The surface covered by this nanobody was a stretch of β-strands and neighbouring loops on its target, a Zn-ribbon-containing nucleic-acid-binding protein from Actinomycetes. All structures and changes in binding described here were computed, and none was measured at the bench.

Target sequence: MTYQGLLPDTHNVLTAPFWAATHERRLTAQRCSSCSVFRWPPSELCPECVSTAATWTQLAGTAEVWSYAVYHRSMHPAFTAVPYTVALLELPEGIRMYGAVVTSTGDADADGEVKIGDQVRAAFERTEDDVVLVRWIPSEEESALAAVQLEEQP

Starting nanobody: QVQLQESGGGLVQAGGSLRLSCAASGGTYRLQAMAWFRQAPGKAREFAAGIESYGSGADYEDSVKGRFTISRDNAKNTMYLQMNSLKPEDTAVYYCAAQRYLYIGNTNDESGYNYWGKGTQVTVSS

In silico complex, binder last:
Amino acid sequence: MTYQGLLPDTHNVLTAPFWAATHERRLTAQRCSSCSVFRWPPSELCPECVSTAATWTQLAGTAEVWSYAVYHRSMHPAFTAVPYTVALLELPEGIRMYGAVVTSTGDADADGEVKIGDQVRAAFERTEDDVVLVRWIPSEEESALAAVQLEEQP
Amino acid sequence: QVQLQESGGGLVQAGGSLRLSCAASGGTYRLQAMAWFRQAPGKAREFAAGIESYGSGADYEDSVKGRFTISRDNAKNTMYLQMNSLKPEDTAVYYCAAQRYLYIGNTNDESGYNYWGKGTQVTVSS
């Protein structure tokens, strides 16, 4: 079965390293080489010190749900199954990103128990179009997930 | 609900071959990886071989590398393990396991696998 939703542009020069890292099961973001601040979304300049030097650095792959919405009708072409949950996630590295929150089994009954403050962990889903998507899974399902070891180097 | 069914186990003499199969059924979602784990009598269950559904190659535990070959037929949702040059120490219950999502970290640890079969016995006589 082919992923039927809208796929990201994985060839954009600014974001291509993020997508390359997902093929290696790594969640990354730019970290300024001058002031060490992480940033998301990617940009050519550090918003703190305007340096152009950054390294794509592995993130812990954990986050806290800061806000969320559950959609009972598809409001976007990327989501063909309902209900689905999109959350704004707070990462310990000091950045926020949007992500789809799913159960560890991917069951269709995903109108779940997501609440503000819930802990989630990143996982990956490879599509037939050779794009690896990030999915966020509630940490209370850890019987199916080993503790994630954070690598110190990209 | 995804279900995994192993077949192909049995008794074989040392130096012989067996082919294990694991058929996946019962889900509307796609499995991202499948693997064989094995448990010898009195020992902990250990990774033997694994394969991702798309793009990536196979991974093998060192003691089976070169003798076992894992493959997958995505159209049939079936994984195979060709076991050649079998040795008595290969005697174990072989379990099929599958991941719904790929997790950060090493995929040869059993804690990353969501679904498990009941196992099939492989016995290699000397």

Residues are numbered sequentially along each chain, without an antibody numbering scheme. Every mutation was on the binder, and each mutant was built from and compared with the reference, the best design up to that point.

The first mutant combined Y101H and L102F in CDR3. Tyr101 had rested against a broad target patch that included Val102, Ala123, Glu125, Arg135 and Ile137, while Leu102 touched target Arg25 and Phe124 and made a backbone-to-backbone hydrogen bond with the latter. Predicted affinity fell far below the reference, and no reliable binding mode emerged. Histidine may have covered too little of the patch, or phenylalanine may have crowded the backbone pairing.

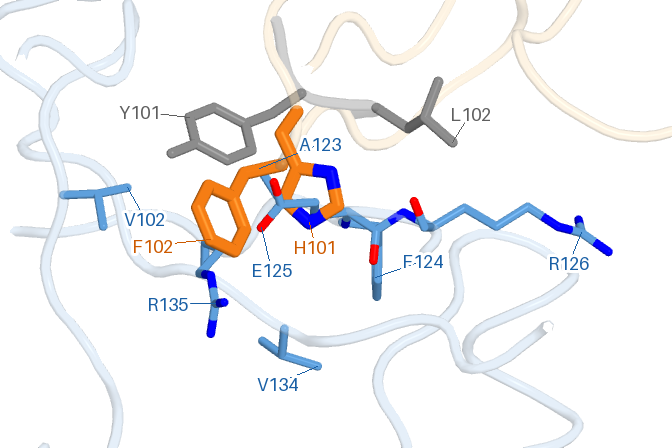
Y101H and L102F laid onto the reference pose near target Val102, Phe124 and Glu125, with old side chains gray, new ones orange and target residues blue. Each close-up shows one of several predicted models, with close polar atoms joined by dashes; the text counts only contacts that most of the models share.

Q32E in CDR1 was paired with D109E in CDR3. Gln32 had lain against target Glu125 and hydrogen-bonded to the backbone of Arg126; Asp109 had no lasting contact. Under these mutations, modelled binding was much worse, and the binder could not be placed with confidence. A new carboxylate beside target Glu125 was the likelier cause, although Q32E was not tested alone.

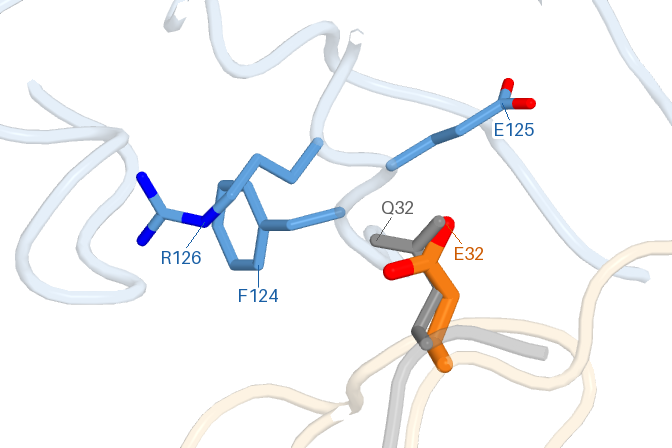
Q32E with target Phe124, Glu125 and Arg126.

R100Y and Y103I both altered CDR3. Arg100 had touched target Thr105 and formed a salt bridge with Glu125, and Tyr103 had covered target Ala123 and Ile137. The predicted affinity conferred by the pair trailed that of the reference, and the pose became uncertain. Either the lost positive charge or the lost aromatic face could have been responsible.

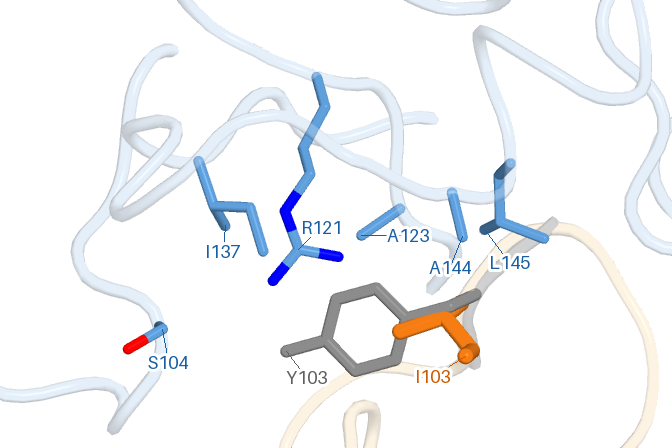
Y103I with target Arg121, Ala123 and Ile137.

R30T in CDR1 came with L102Y. Arg30 had formed a salt bridge with target Glu128, and Leu102 had sat against target Arg25 and Phe124. With both changes, the binder was predicted to bind far less tightly, without a dependable pose. Threonine could not replace the ion pair, and tyrosine may have been too bulky for the leucine's site.

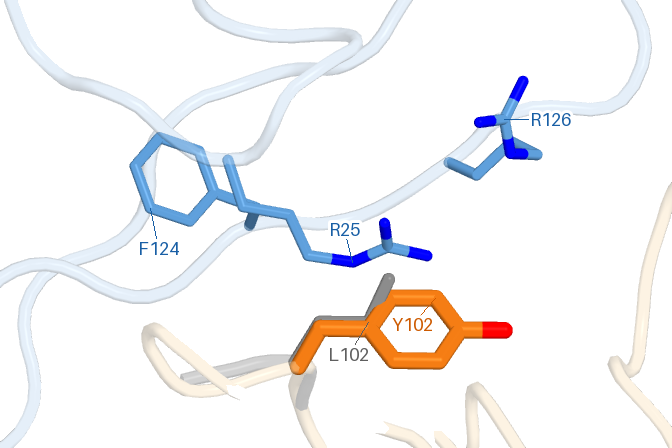
L102Y with target Arg25, Phe124 and Arg126.

T107S removed a methyl group from a CDR3 threonine that had leaned on target Arg25. After this mutation, computed affinity was about the same, and the reference was kept. Ser107 made no consistent contact, which suggested that the threonine's contact had contributed little.

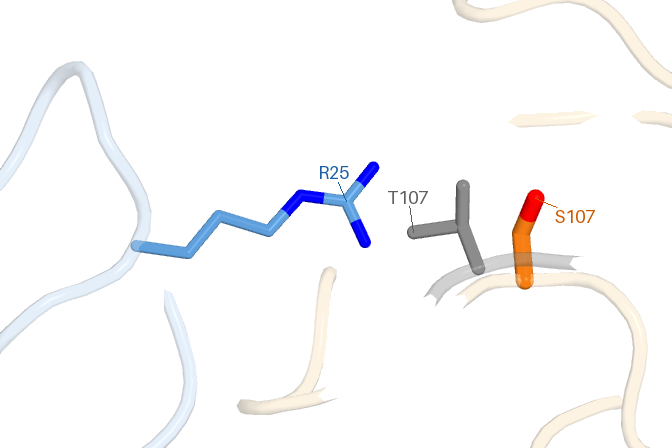
T107S with target Arg25.

G55D in CDR2 was combined with S111V in CDR3. Gly55 had only grazed target Arg126, and Ser111 had no regular partner. Predicted affinity was roughly retained, so neither mutation was adopted. Asp55 formed a salt bridge with target Arg126, binder Gln32 also came against that arginine, and Val111 stayed clear of the target. An exposed ion pair may only just repay the cost of shedding water.

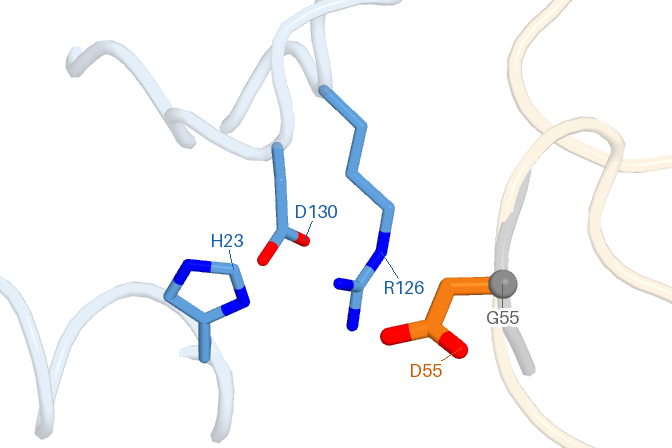
G55D with target His23, Arg126 and Asp130.

S56V in CDR2 was tried with L102Y. Ser56 had brushed target Arg126, while Leu102 had its contacts with target Arg25 and Phe124. This mutant showed a large decrease in predicted affinity and no trustworthy pose. Every aromatic replacement of Leu102 had now accompanied a large drop, pointing to limited room there, though each had come with another mutation.

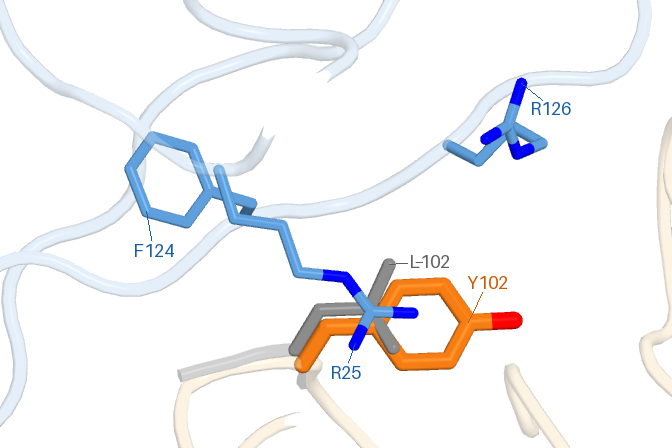
L102Y beside target Arg25, Phe124 and Arg126.

R100G, on its own, removed the side chain that had reached target Thr105 and Glu125. Under this mutation, binding was predicted to be worse, and the docking was unresolved. The arginine itself therefore seemed to matter, through charge or packing, although glycine could also have loosened CDR3.

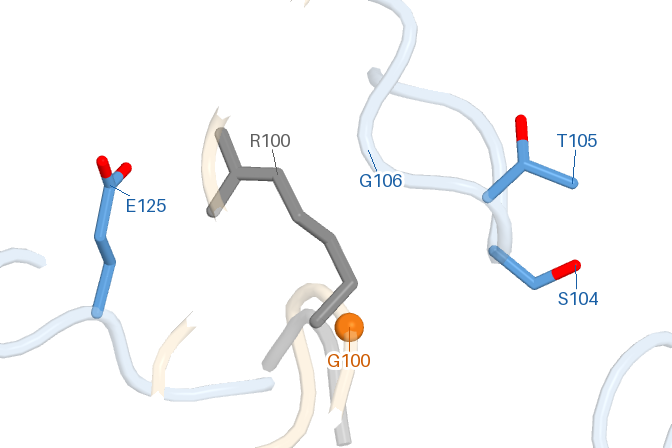
R100G with target Ser104, Thr105, Gly106 and Glu125.

Y29S in CDR1 accompanied R100N. Tyr29 had lain along target Thr105, Gly106 and Asp107, hydrogen-bonding to the aspartate, and Arg100 had paired with target Glu125. The expected affinity of this mutant fell short of the reference, with no settled pose. Like tyrosine and glycine, asparagine lacked the arginine's charge, a plausible common cause, though losing the Tyr29 ring may have contributed.

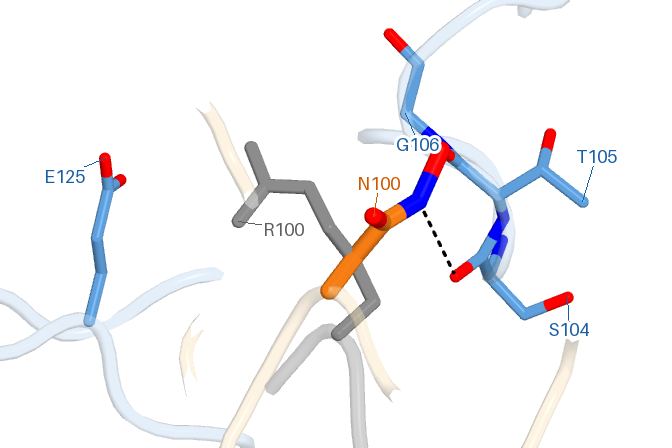
R100N with target Ser104, Thr105, Gly106 and Glu125.

E52Y in CDR2 was joined by Y101G. Glu52 had formed a salt bridge with target Arg25, and Tyr101 had spanned the patch around target Val102, Arg135 and Ile137. With these mutations, the modelled binder appeared to bind much less tightly and could not be positioned reliably. It had given up both an ion pair and its most widely connected side chain, and either could have mattered.

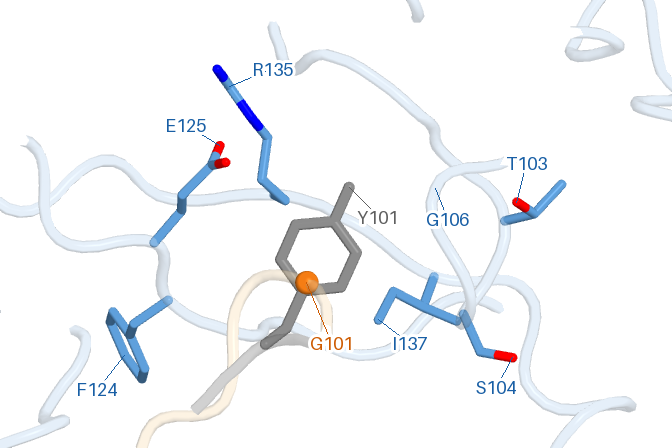
Y101G laid onto the reference pose near target Glu125, Arg135 and Ile137.

E52L alone replaced the acidic partner of target Arg25 with a hydrophobic side chain. After this change, predicted affinity was lower. Leu52 found no stable contact, and binder Thr107 also lost touch with target Arg25. The position appeared to need a carboxylate, which neither leucine nor tyrosine offered.

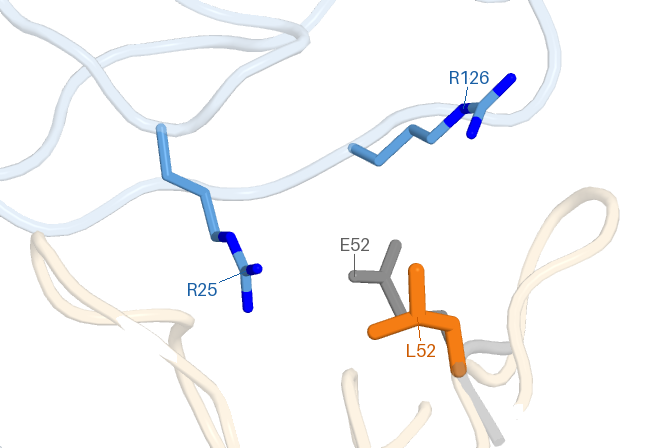
E52L with target Arg25 and Arg126.

I104M changed a CDR3 residue that had rested on target Phe124. Computed affinity improved, and this mutant became the reference. Met104 kept that contact and also reached target Gln58 and Ala60, while binder Thr107 slipped off target Arg25. The longer, unbranched side chain probably fitted this surface more closely.

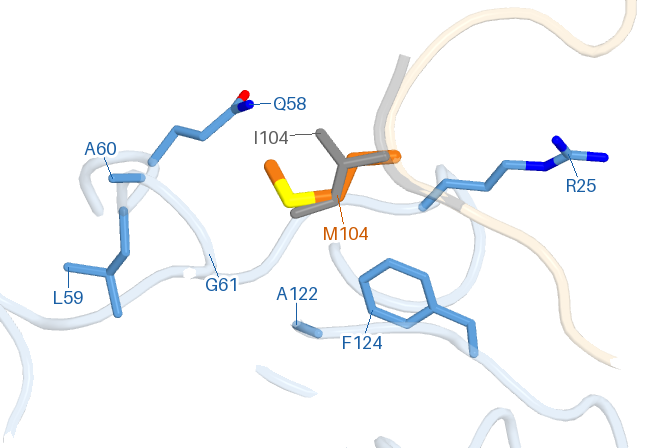
I104M with target Gln58, Ala60 and Phe124.

G112N and N114D lay late in CDR3, where Gly112 had no persistent contact and Asn114 just skimmed target Ser104. This mutant showed increased predicted affinity, and both mutations were carried forward. Neither new residue gained a contact. Elsewhere, binder Tyr29 hydrogen-bonded to the backbone of target Thr105, and binder Tyr54 and Tyr103 reached target Thr127 and Arg121, respectively, while binder Arg100 and Tyr115 lost packing around target Thr105. These mixed shifts did not clearly explain the gain.

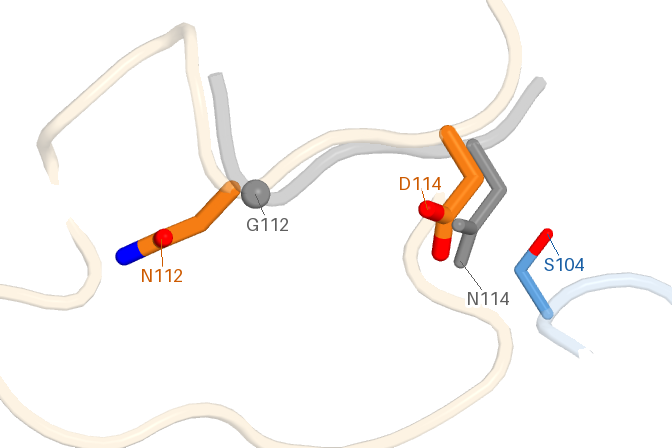
N114D and G112N with target Ser104.

G55S and A58T were made together in CDR2. Gly55 had been at the edge of target Arg126, and Ala58 had no steady partner. Under these mutations, modelled binding was better, and the mutant became the reference. Ser55 settled against target Arg126, while Thr58 remained out of contact. Binder Arg30 gained contacts with target Met1 and Tyr3, although binder Tyr54 left target Thr127 and binder Met104 left target Gly61. Since aspartate at 55 had also engaged Arg126 without a gain, a subtle repositioning of the loops may have mattered more, and neither mutation could be credited alone.

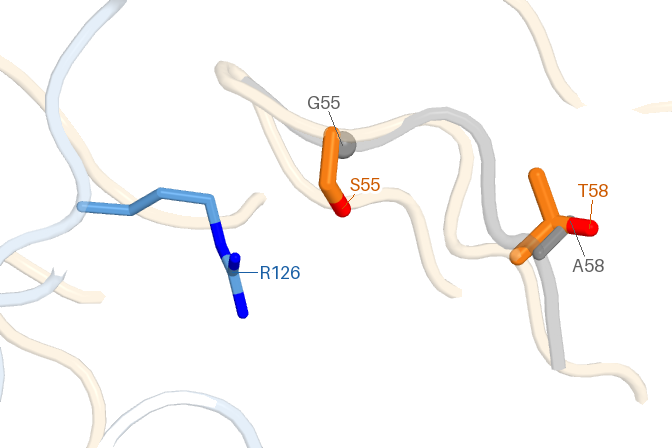
G55S and A58T with target Arg126.

R30I was paired with Y54K in CDR2. Arg30 by then had salt bridges with target Glu125 and Glu128, hydrogen bonds to the backbones of Met1 and Arg126, and packing against Met1 and Tyr3. Tyr54 had lain against target Arg126 and Glu128 and hydrogen-bonded to the Met1 backbone. The predicted affinity conferred by the pair was below that of the reference. Ile30 held no contact, while Lys54 touched target Arg126 and paired with Glu128. Binder Arg100 regained a salt bridge with target Glu125, and binder Met104 returned to target Gly61, but these gains apparently could not replace the lost network.

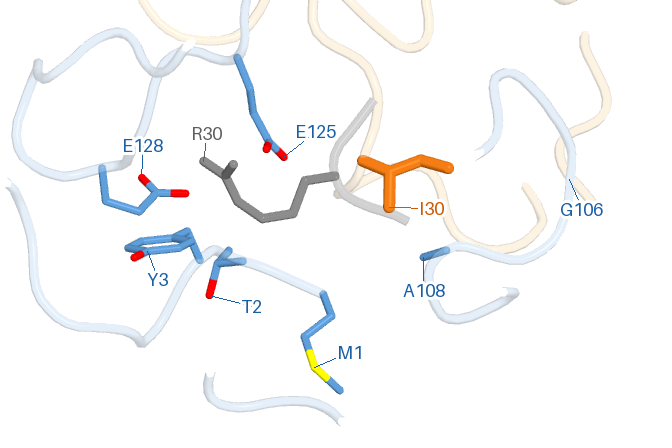
R30I with target Met1, Tyr3, Glu125 and Glu128.

Y101I, by itself, replaced the ring that lay on target Val102, Ala123, Glu125, Arg135 and Ile137. With it, the binder was predicted to bind far less tightly. Ile101 reached only target Ala123 and Arg135, and binder Arg30 lost its hold on target Met1 and the Arg126 backbone. Taken with the histidine and glycine mutants, this suggested that the patch needed a large aromatic side chain.

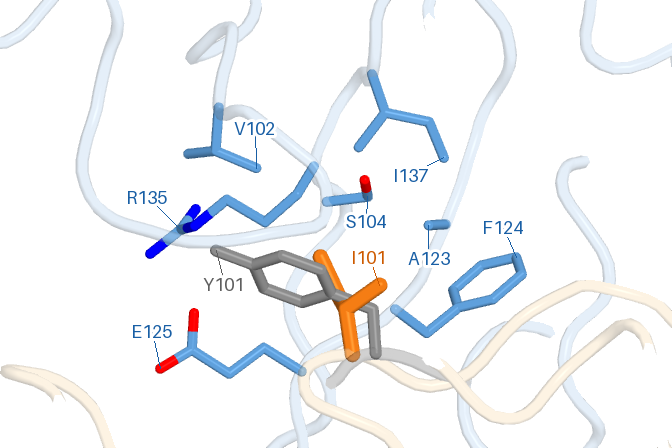
Y101I with target Val102, Ala123, Glu125, Arg135 and Ile137.

Y54K was also tried with D109N. Tyr54 had contacted target Met1, Arg126 and Glu128, whereas Asp109 had no lasting partner. After these mutations, computed affinity was lower. Lys54 kept only a salt bridge with target Glu128, and Asn109 stayed out of contact. Binder Arg100 paired with target Glu125, but binder Arg30 lost target Met1 and Tyr3. Both Lys54 mutants hinted that a charge was a poor trade for the ring, though neither isolated it.

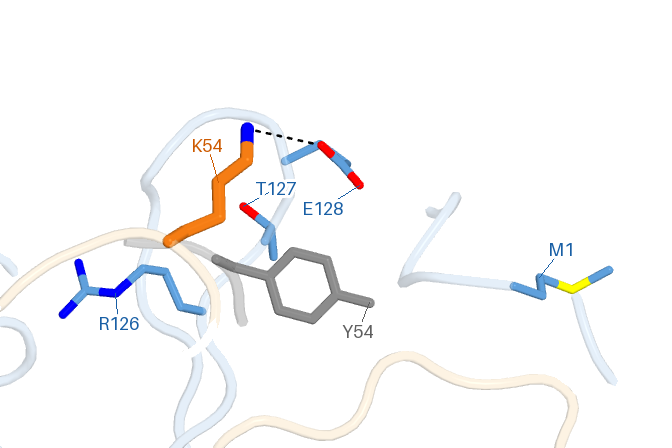
Y54K with target Met1, Arg126, Thr127 and Glu128.

T107M and Y115E both changed CDR3. In this reference, Thr107 touched target Arg25, and Tyr115 lay against target Thr105 and hydrogen-bonded to its backbone. Predicted affinity was diminished. Met107 only grazed target Arg25, and Glu115 made no stable contact. Binder Met104 gained a contact with target Gln58, while binder Tyr54 lost its bond to target Met1. As serine had been tolerated at 107, losing the tyrosine was the likelier cause, although methionine's bulk could not be ruled out.

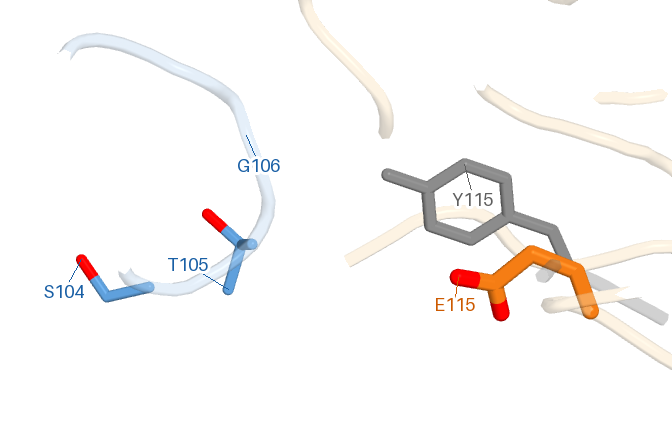
Y115E with target Ser104, Thr105 and Gly106.

The best design overall carried G55S, A58T, I104M, G112N and N114D. Its interface was modelled with confidence, and its predicted binding was far better than that of the starting nanobody.

Final sequence: QVQLQESGGGLVQAGGSLRLSCAASGGTYRLQAMAWFRQAPGKAREFAAGIESYSSGTDYEDSVKGRFTISRDNAKNTMYLQMNSLKPEDTAVYYCAAQRYLYMGNTNDESNYDYWGKGTQVTVSS

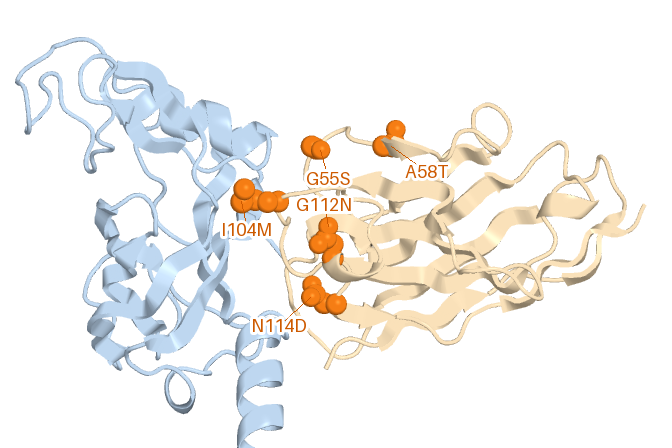
The final complex, with the target pale blue, the binder pale orange and the side chains that differ from the start as orange spheres.

The predictions favored a binder anchored by CDR3 on the strand around target Phe124. That meant tyrosine at binder position 101 across target Val102, Ala123, Glu125, Arg135 and Ile137, leucine at 102 with its backbone paired to target Phe124, and flexible methionine at 104 against the same phenylalanine. Around this core they favored arginine at binder position 30 facing target Glu125 and Glu128, glutamate at 52 facing target Arg25 and Arg126, and arginine at 100, even though its salt bridge was absent from the final model. With support only from paired mutations, they also favored neutral glutamine at binder position 32, tyrosines at 29, 54, 103 and 115, and the pairs Ser55 with Thr58 and Asn112 with Asp114.

The predictions argued against shrinking binder Tyr101 or removing the charges at 52 and 100. Less certainly, they disfavored an aromatic at 102, an acid at 32, an uncharged residue at 30, and trading interface tyrosines for charged side chains. New salt bridges at the rim, from binder positions 54 or 55, brought no predicted gain in the mutants that formed them.